# Fitting a helical minibinder to a DUF59 protein

A surface made mostly of loops poses a mixed chemical problem. Its exposed backbone groups and acidic side chains need polar partners to replace the water they lose on binding, while its prolines and aromatic rings favor nonpolar neighbors. Here such a site belongs to a DUF59 domain-containing protein from Chloroflexota, and the binder is a 90-residue helical miniprotein.

Target sequence: MVTTKEEELMESLRVVIDPEIGLNVVELGLIRAIKVNEENDTANLTMILTTPFCPYGPQLIEQVRMVGNKVMSGGVTVEIGAELWDPSMMEEGAGGDWGLF

Starting binder: SSRRRRRRLLLRIMRRLFYRRFGVDPDEVIERLEEADSLDEAERVLEEVLEEAFNSGNPKYVRKYAGNYEEYYAHMMRLFRSFLRLIFEQ

In silico complex, binder last:
Amino acid sequence: MVTTKEEELMESLRVVIDPEIGLNVVELGLIRAIKVNEENDTANLTMILTTPFCPYGPQLIEQVRMVGNKVMSGGVTVEIGAELWDPSMMEEGAGGDWGLF
Amino acid sequence: SSRRRRRRLLLRIMRRLFYRRFGVDPDEVIERLEEADSLDEAERVLEEVLEEAFNSGNPKYVRKYAGNYEEYYAHMMRLFRSFLRLIFEQ
Repeated sequence: MVTTKEEELMESLRVVIDPEIGLNVVELGLIRAIKVNEENDTANLTMILTTPFCPYGPQLIEQVRMVGNKVMSGGVTVEIGAELWDPSMMEEGAGGDWGLF
Repeated sequence: SSRRRRRRLLLRIMRRLFYRRFGVDPDEVIERLEEADSLDEAERVLEEVLEEAFNSGNPKYVRKYAGNYEEYYAHMMRLFRSFLRLIFEQ
């Protein structure tokens, strides 16, 4: 099966951990949209935070950007979406590795 | 089962938020929420817990959010209610 750039980017972002909850940003549903420009190998990511009062927000955004830059040679931009995070946004299998903590 | 695993995950996240955001003993809160017989009862427990936490004046959390206290309370109540709805979902 051919993996798209969007799929590759999404999977790579699983290394980014929300320090407050201890789950990765992908399983939490924090990555709301990925728009790839194949012409220049860039992407625009729309991301939200579990709460607008999260003190770790800027650091988390920077981590997402740095991971994305490893996948997209032209780099990524990260925008904060307007959606309020809801626990229903989590993936069905979220927390599979949580017990390791 | 998948439903029991999801419930445990949601409760564990709530524990983490209670402890990290409010300095509340998460085991006491979750025990009270698990004893609730209905969503309405669980929401009343949640309201009591959060009101007590904000009134206790935990210096770390009060100072950090002082300018947004009412907004922060309303946001966290809305978020925790969303957790409770998922937990009580049949």

Every complex is a computed model, and every binding outcome is a prediction drawn from those models, not a measurement. Each round mutates the reference, meaning the best binder so far, and only improvements carry forward.

## Helices 1 and 4 across the target's loops

Round 1 makes R16P/R20D/F83M, and predicted binding deteriorates sharply. In the reference, binder R16 hydrogen-bonds to the backbone of target E20 and I21, binder R20 lies against target E20, and binder F83 covers target W85 and P87. The mutant cannot be placed reliably. Proline may distort helix 1 and aspartate may repel the target's glutamate, but the effects cannot be separated.

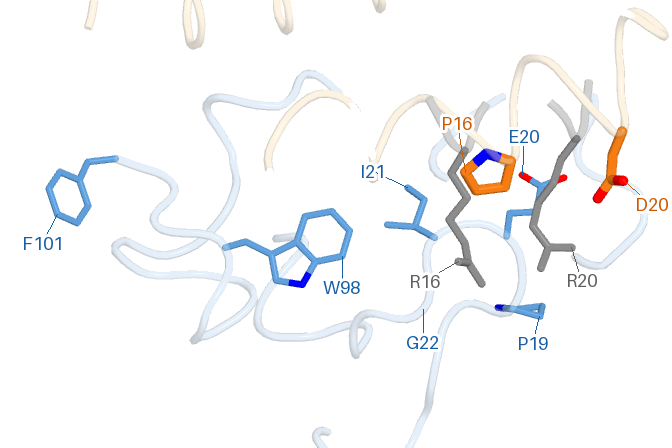
R16P and R20D near target E20, I21 and W98, with old side chains gray, new ones orange and target residues blue. These views use one predicted model apiece and draw its polar contacts as dashes; some don't hold up in repeat predictions, and the text doesn't count them.

In round 2, the E71A/Y72A mutant is expected to bind about as well as the reference. Both original side chains rest on target F53, and neither alanine keeps a steady contact. This patch seems tolerant of trimming, although a new hydrogen bond from binder R20 to target Y56 may compensate.

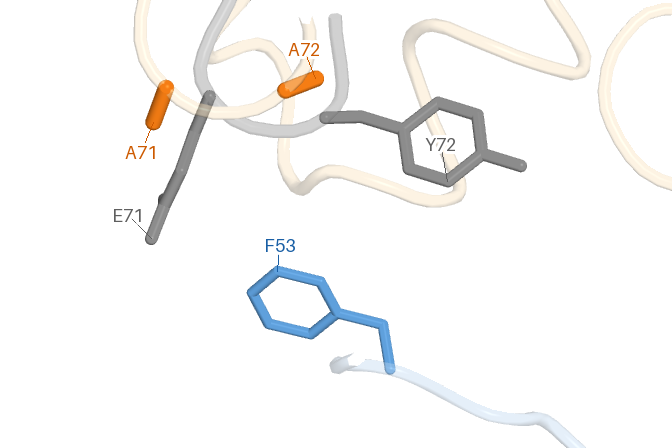
E71A and Y72A beside target F53.

After R20K/L86M in round 3, the binder is predicted to hold the target more loosely. The lysine still meets target E20, and the methionine still meets target P87 and S88. Both mutations preserve chemical class and partners, so the contacts do not explain the loss.

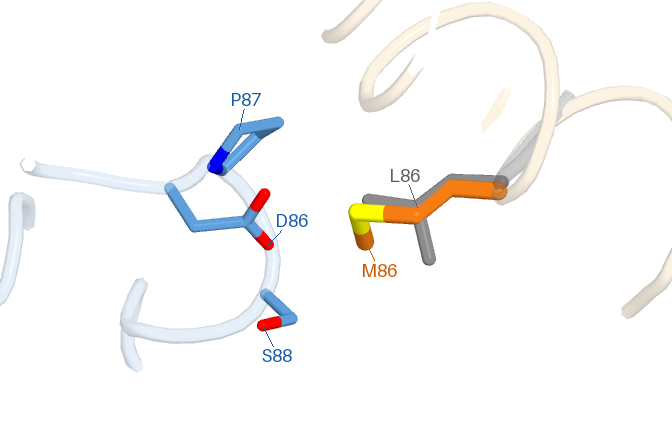
L86M beside target D86, P87 and S88.

Round 4 introduces N68Y/L86V, which hinders modeled binding. Binder Y68 gains a contact with target F53, but the shorter V86 only grazes target P87 and no longer reaches S88. The hydrogen bond from binder S82 to target D86 also disappears. The losses along helix 4 plausibly outweigh the added aromatic contact.

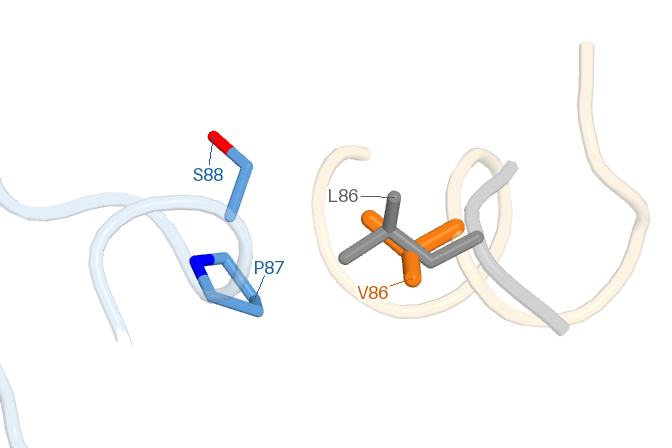
L86V beside target P87 and S88.

## Around target E20 and W98

Checked computationally in round 5, R21N/L33I/Y65Q looks like an upgrade in binding and becomes the reference. Binder R21 gives up a salt bridge to target E20 and contact with target T51, leaving N21 just brushing the glutamate. Q65 loses the tyrosine's faint contact with target F53 and P55, and binder position 33 has no steady partner in either form. These contacts do not account for the gain, and no single mutation can take the credit.

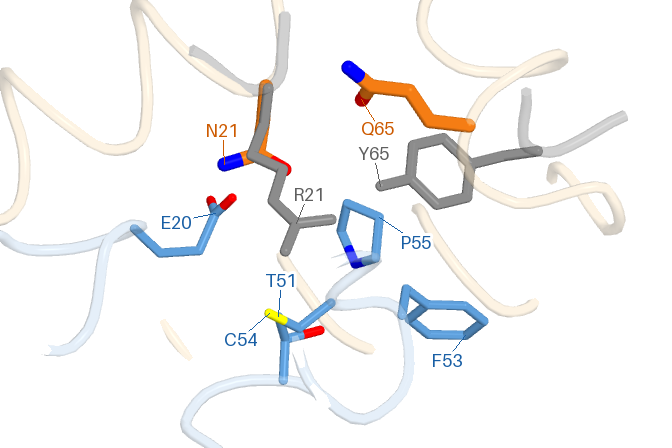
R21N and Y65Q with target E20, T51, F53 and P55.

With L17N/R20W/E71A in place in round 6, predicted binding is far worse, and no dependable complex emerges. In the reference, binder L17 lightly touches target I21, and binder R20 forms a salt bridge with target E20. Tryptophan cannot supply that charge, and asparagine suits a nonpolar helical position poorly. Because E71A is tolerated in round 2, suspicion falls on the helix 1 pair.

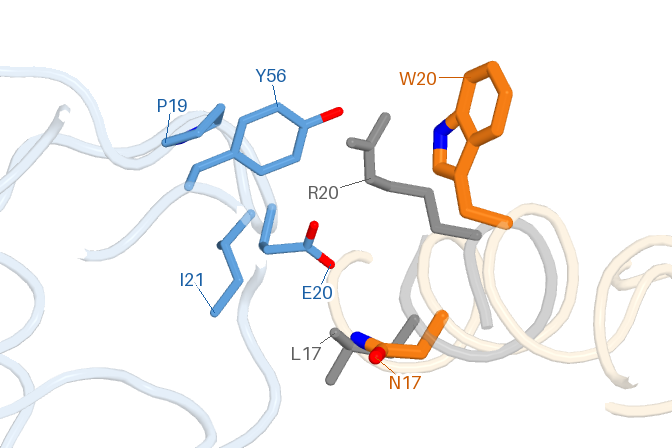
L17N and R20W, overlaid on the earlier design's pose, near target E20, I21 and Y56.

The takeaway for R5K/L10Y/R12T in round 7 is that computed binding holds steady. Binder K5 and Y10 settle against target F101 and M90, respectively, and T12 keeps the arginine's contact with target W98. Binder R6 gains hydrogen bonds to the backbone of target M90 and E92, while binder R16 loses its bond to the target E20 backbone. Contacts shift without evident net benefit, and the mutations are not kept.

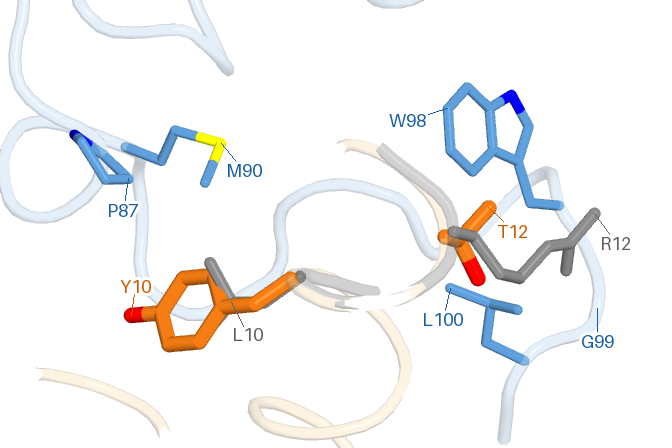
L10Y and R12T near target P87, M90 and W98.

## The W85–P87 surface and the P19–I21 backbone

In round 8, the Y72A/F83A mutant is expected to bind far less avidly than the reference. Binder A72 still touches target F53, but A83 leaves target W85 and scarcely reaches P87. Binder H75 also loses its hydrogen bond to target T51. Given the tolerance of Y72A in round 2, the likelier cause is removal of the F83 ring, whose broad face suits tryptophan and proline.

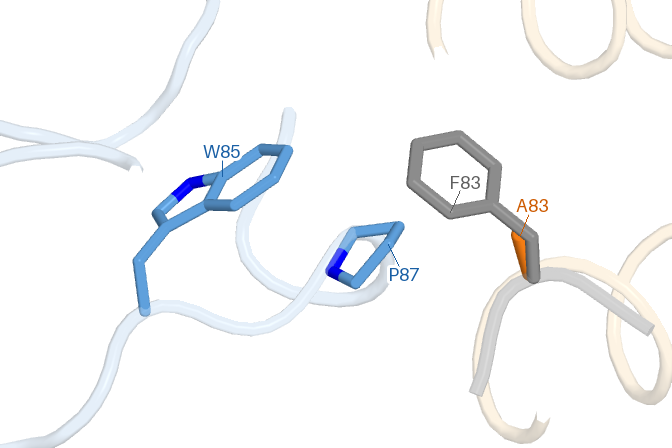
F83A beside target W85 and P87.

After R6K/R16E/F83M in round 9, the modeled binder holds on much more loosely. Binder M83 retains contact with target W85 and P87, but both arginines' hydrogen bonds to the target backbone vanish: those from R6 to P87 and E91, and those from R16 to P19, E20 and I21. The bond from binder H75 to target T51 goes too. Glutamate cannot donate to backbone carbonyls and brings negative charge near target E20, making R16E a plausible contributor.

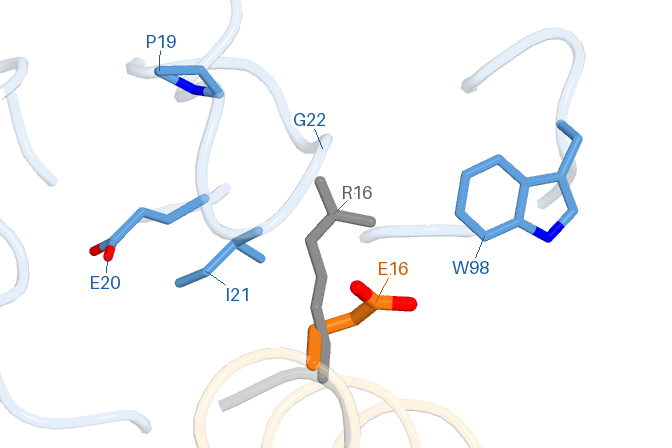
R16E near target P19, E20, I21 and W98.

For this binder, N21K/Y72I in round 10 is predicted to be neutral and is not kept. Binder K21 turns a glancing contact into a salt bridge with target E20 and hydrogen-bonds to target T51, while I72 stays on target F53. Binder H75 again loses its bond to T51, so that loss need not be costly. As in round 5, a salt bridge from position 21 offers no obvious advantage.

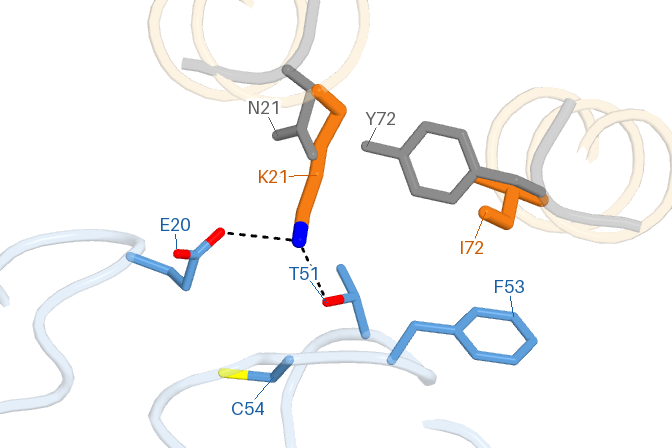
N21K and Y72I with target E20, T51 and F53.

Modeled in round 11, R12N/L79V/F83E looks like a severe downgrade, with no trustworthy bound arrangement. The reference sets R12 against target W98, L79 against target W85, and F83 against target W85 and P87. Shortening the leucine while replacing the ring with a carboxylate probably spoils this nonpolar patch, since burying an unpaired charge is expensive.

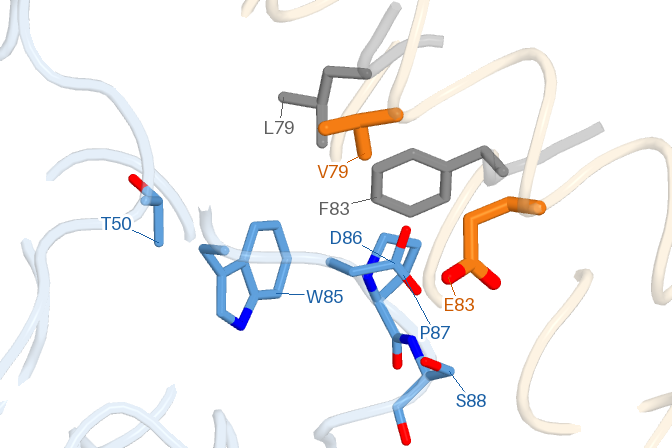
L79V and F83E, overlaid on the earlier design's pose, near target W85, D86 and P87.

With L17P/R20N in round 12, the binder is expected to bind far worse, and its position on the target becomes uncertain. Proline replaces a leucine that only skims target I21, but it may disrupt the helix next to binder R16. Asparagine lacks the charge that binder R20 offers target E20. Either change could be responsible.

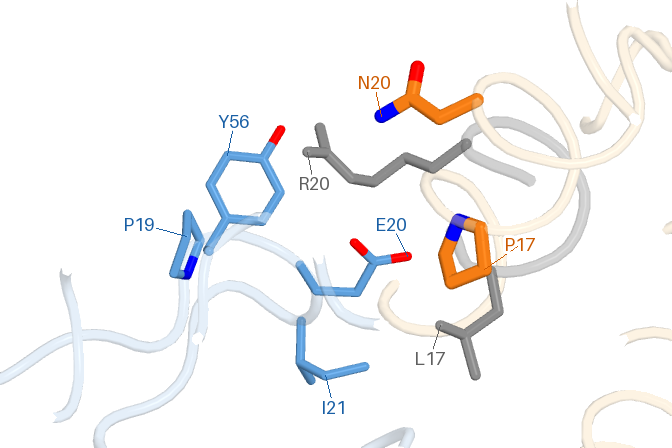
L17P and R20N near target E20, I21 and Y56.

## The rings of target F53 and W98

Round 13 makes F22L/G67V, and predicted binding improves, so this design becomes the reference. Binder V67 adds a nonpolar contact with target F53 where glycine has none, although binder H75 loses touch with target P52. Valine may also stiffen the binder's loop. Position 22 makes no steady target contact before or after, but F22L could contribute through the binder's own fold.

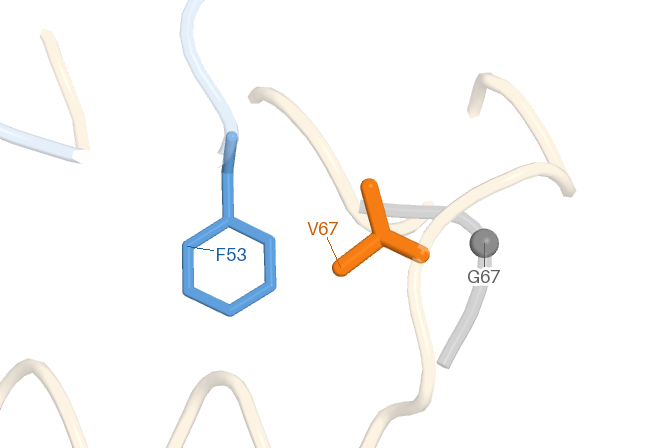
G67V beside target F53.

In round 14, the L9A/Y72F/L79M mutant is predicted to bind much less avidly. Binder F72 and M79 keep their respective partners, target F53 and W85. In contrast, binder L9 spans target A94, G95 and W98, whereas alanine reaches only G95. Despite some new contacts along helix 1, binder R12 leaves target W98, V67 leaves target F53, and Y61 loses its hydrogen bond to target E20. Removing the leucine may unseat the wider interface, though it is not tested alone.

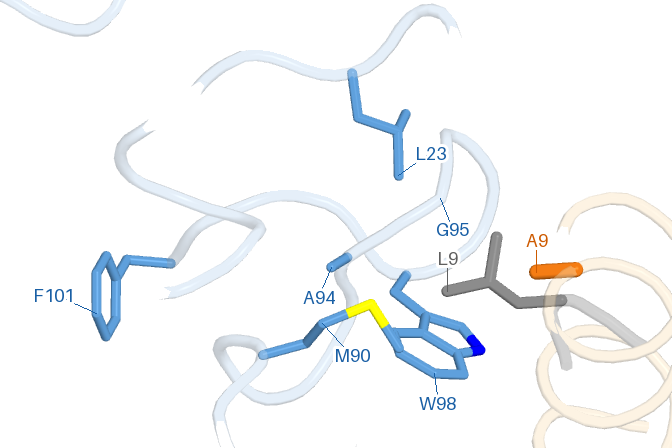
L9A near target M90, A94, G95 and W98.

After R12E/F18L in round 15, the modeled binder holds on about as tightly as the reference, which stays in place. Binder E12 keeps contact with target W98 but not F101, and position 18 has no steady partner either way. Binder R16 trades its backbone bonds with target P19 and E20 for contact with W98. Together with round 7, this suggests that position 12 needs no positive charge.

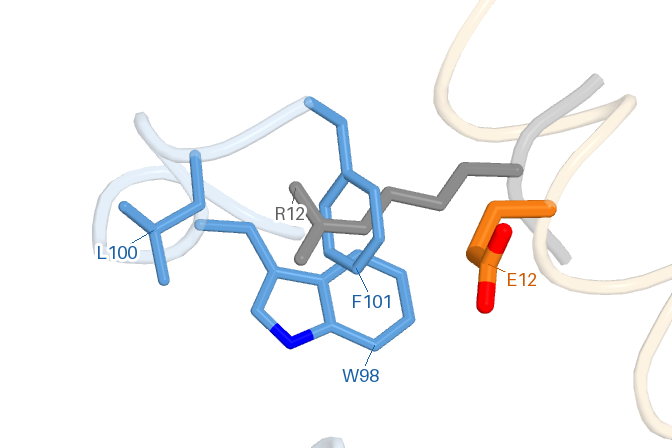
R12E beside target W98, L100 and F101.

## The end of helix 4

Round 16 introduces S82F/F83M, which strongly hinders predicted binding. Binder F82 lies against target D86 and P87 but cannot make serine's hydrogen bond to the aspartate, and M83 keeps target P87 while losing W85. Binder Y61 and H75 lose their hydrogen bonds to the target, and binder L86 slips off P87. A bulky ring in place of a small donor may displace the helix, although F83M could share the blame.

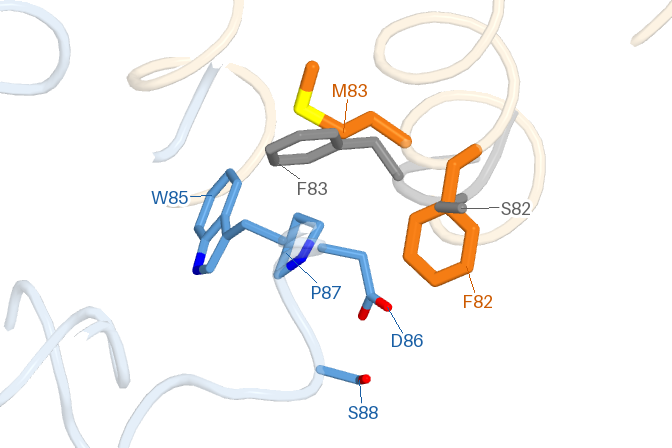
S82F and F83M with target W85, D86, P87 and S88.

Checked computationally in round 17, R16K/F83R/L86E looks like a major downgrade and yields no convincing complex. Lysine keeps the charge of binder R16 but lacks the branched donor group suited to the backbone of target P19, E20 and I21. The other mutations put charges where nonpolar side chains cover target W85, P87 and S88. All three may contribute.

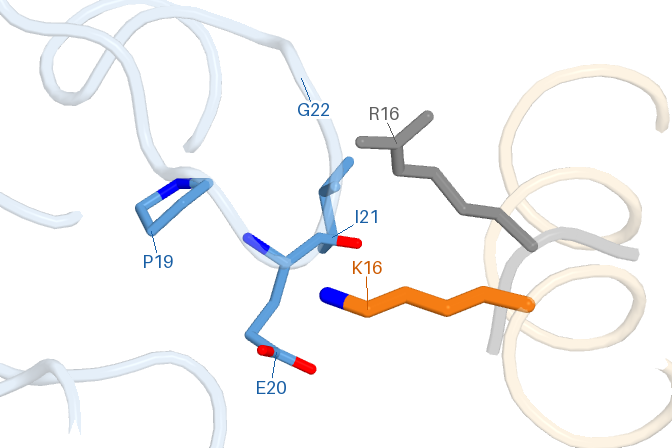
R16K, overlaid on the earlier design's pose, near target P19, E20 and I21.

## The interface as a whole

The best design carries R21N/L33I/Y65Q from round 5 and F22L/G67V from round 13, and it is predicted to bind far better than the starting binder.

Final binder: SSRRRRRRLLLRIMRRLFYRNLGVDPDEVIERIEEADSLDEAERVLEEVLEEAFNSGNPKYVRKQAVNYEEYYAHMMRLFRSFLRLIFEQ

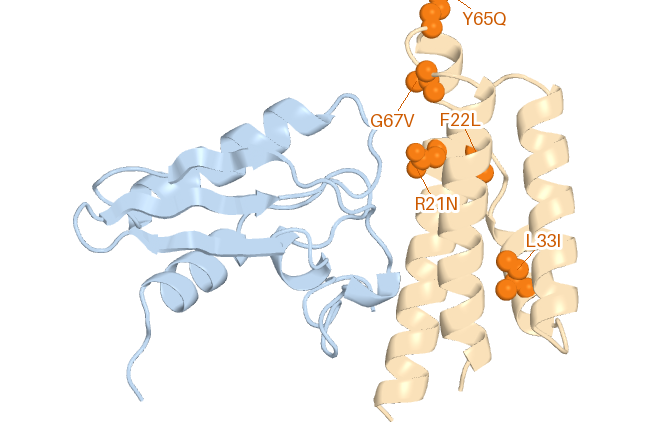
The final complex, with the target pale blue, the binder pale orange and side chains that differ from the start as orange spheres.

On binder helix 1, the predictions favor arginine at position 16 to hydrogen-bond with the backbone of target P19–I21, and nonpolar bulk at L9 against target W98. Binder I13 joins that patch but is untested. Keeping binder R20 also looks prudent, since every round that replaces it fares worse.

On helix 4, they favor aromatic F83 with L79 and L86 over the target's W85, P87 and S88, and a small donor, S82, facing target D86. Binder H75 and Y61 supply hydrogen bonds to target T51 and E20, respectively, though neither is mutated. Around target F53, binder V67 accompanies a gain, while positions 71 and 72 accept smaller side chains. Binder positions 12 and 21 need no positive charge.

Because the mutations come in groups, these assignments remain inferences. The models favor avoiding proline within helix 1, acidic side chains facing target E20, bulk at position 82, truncation at position 9, and small or charged replacements over target W85 and P87.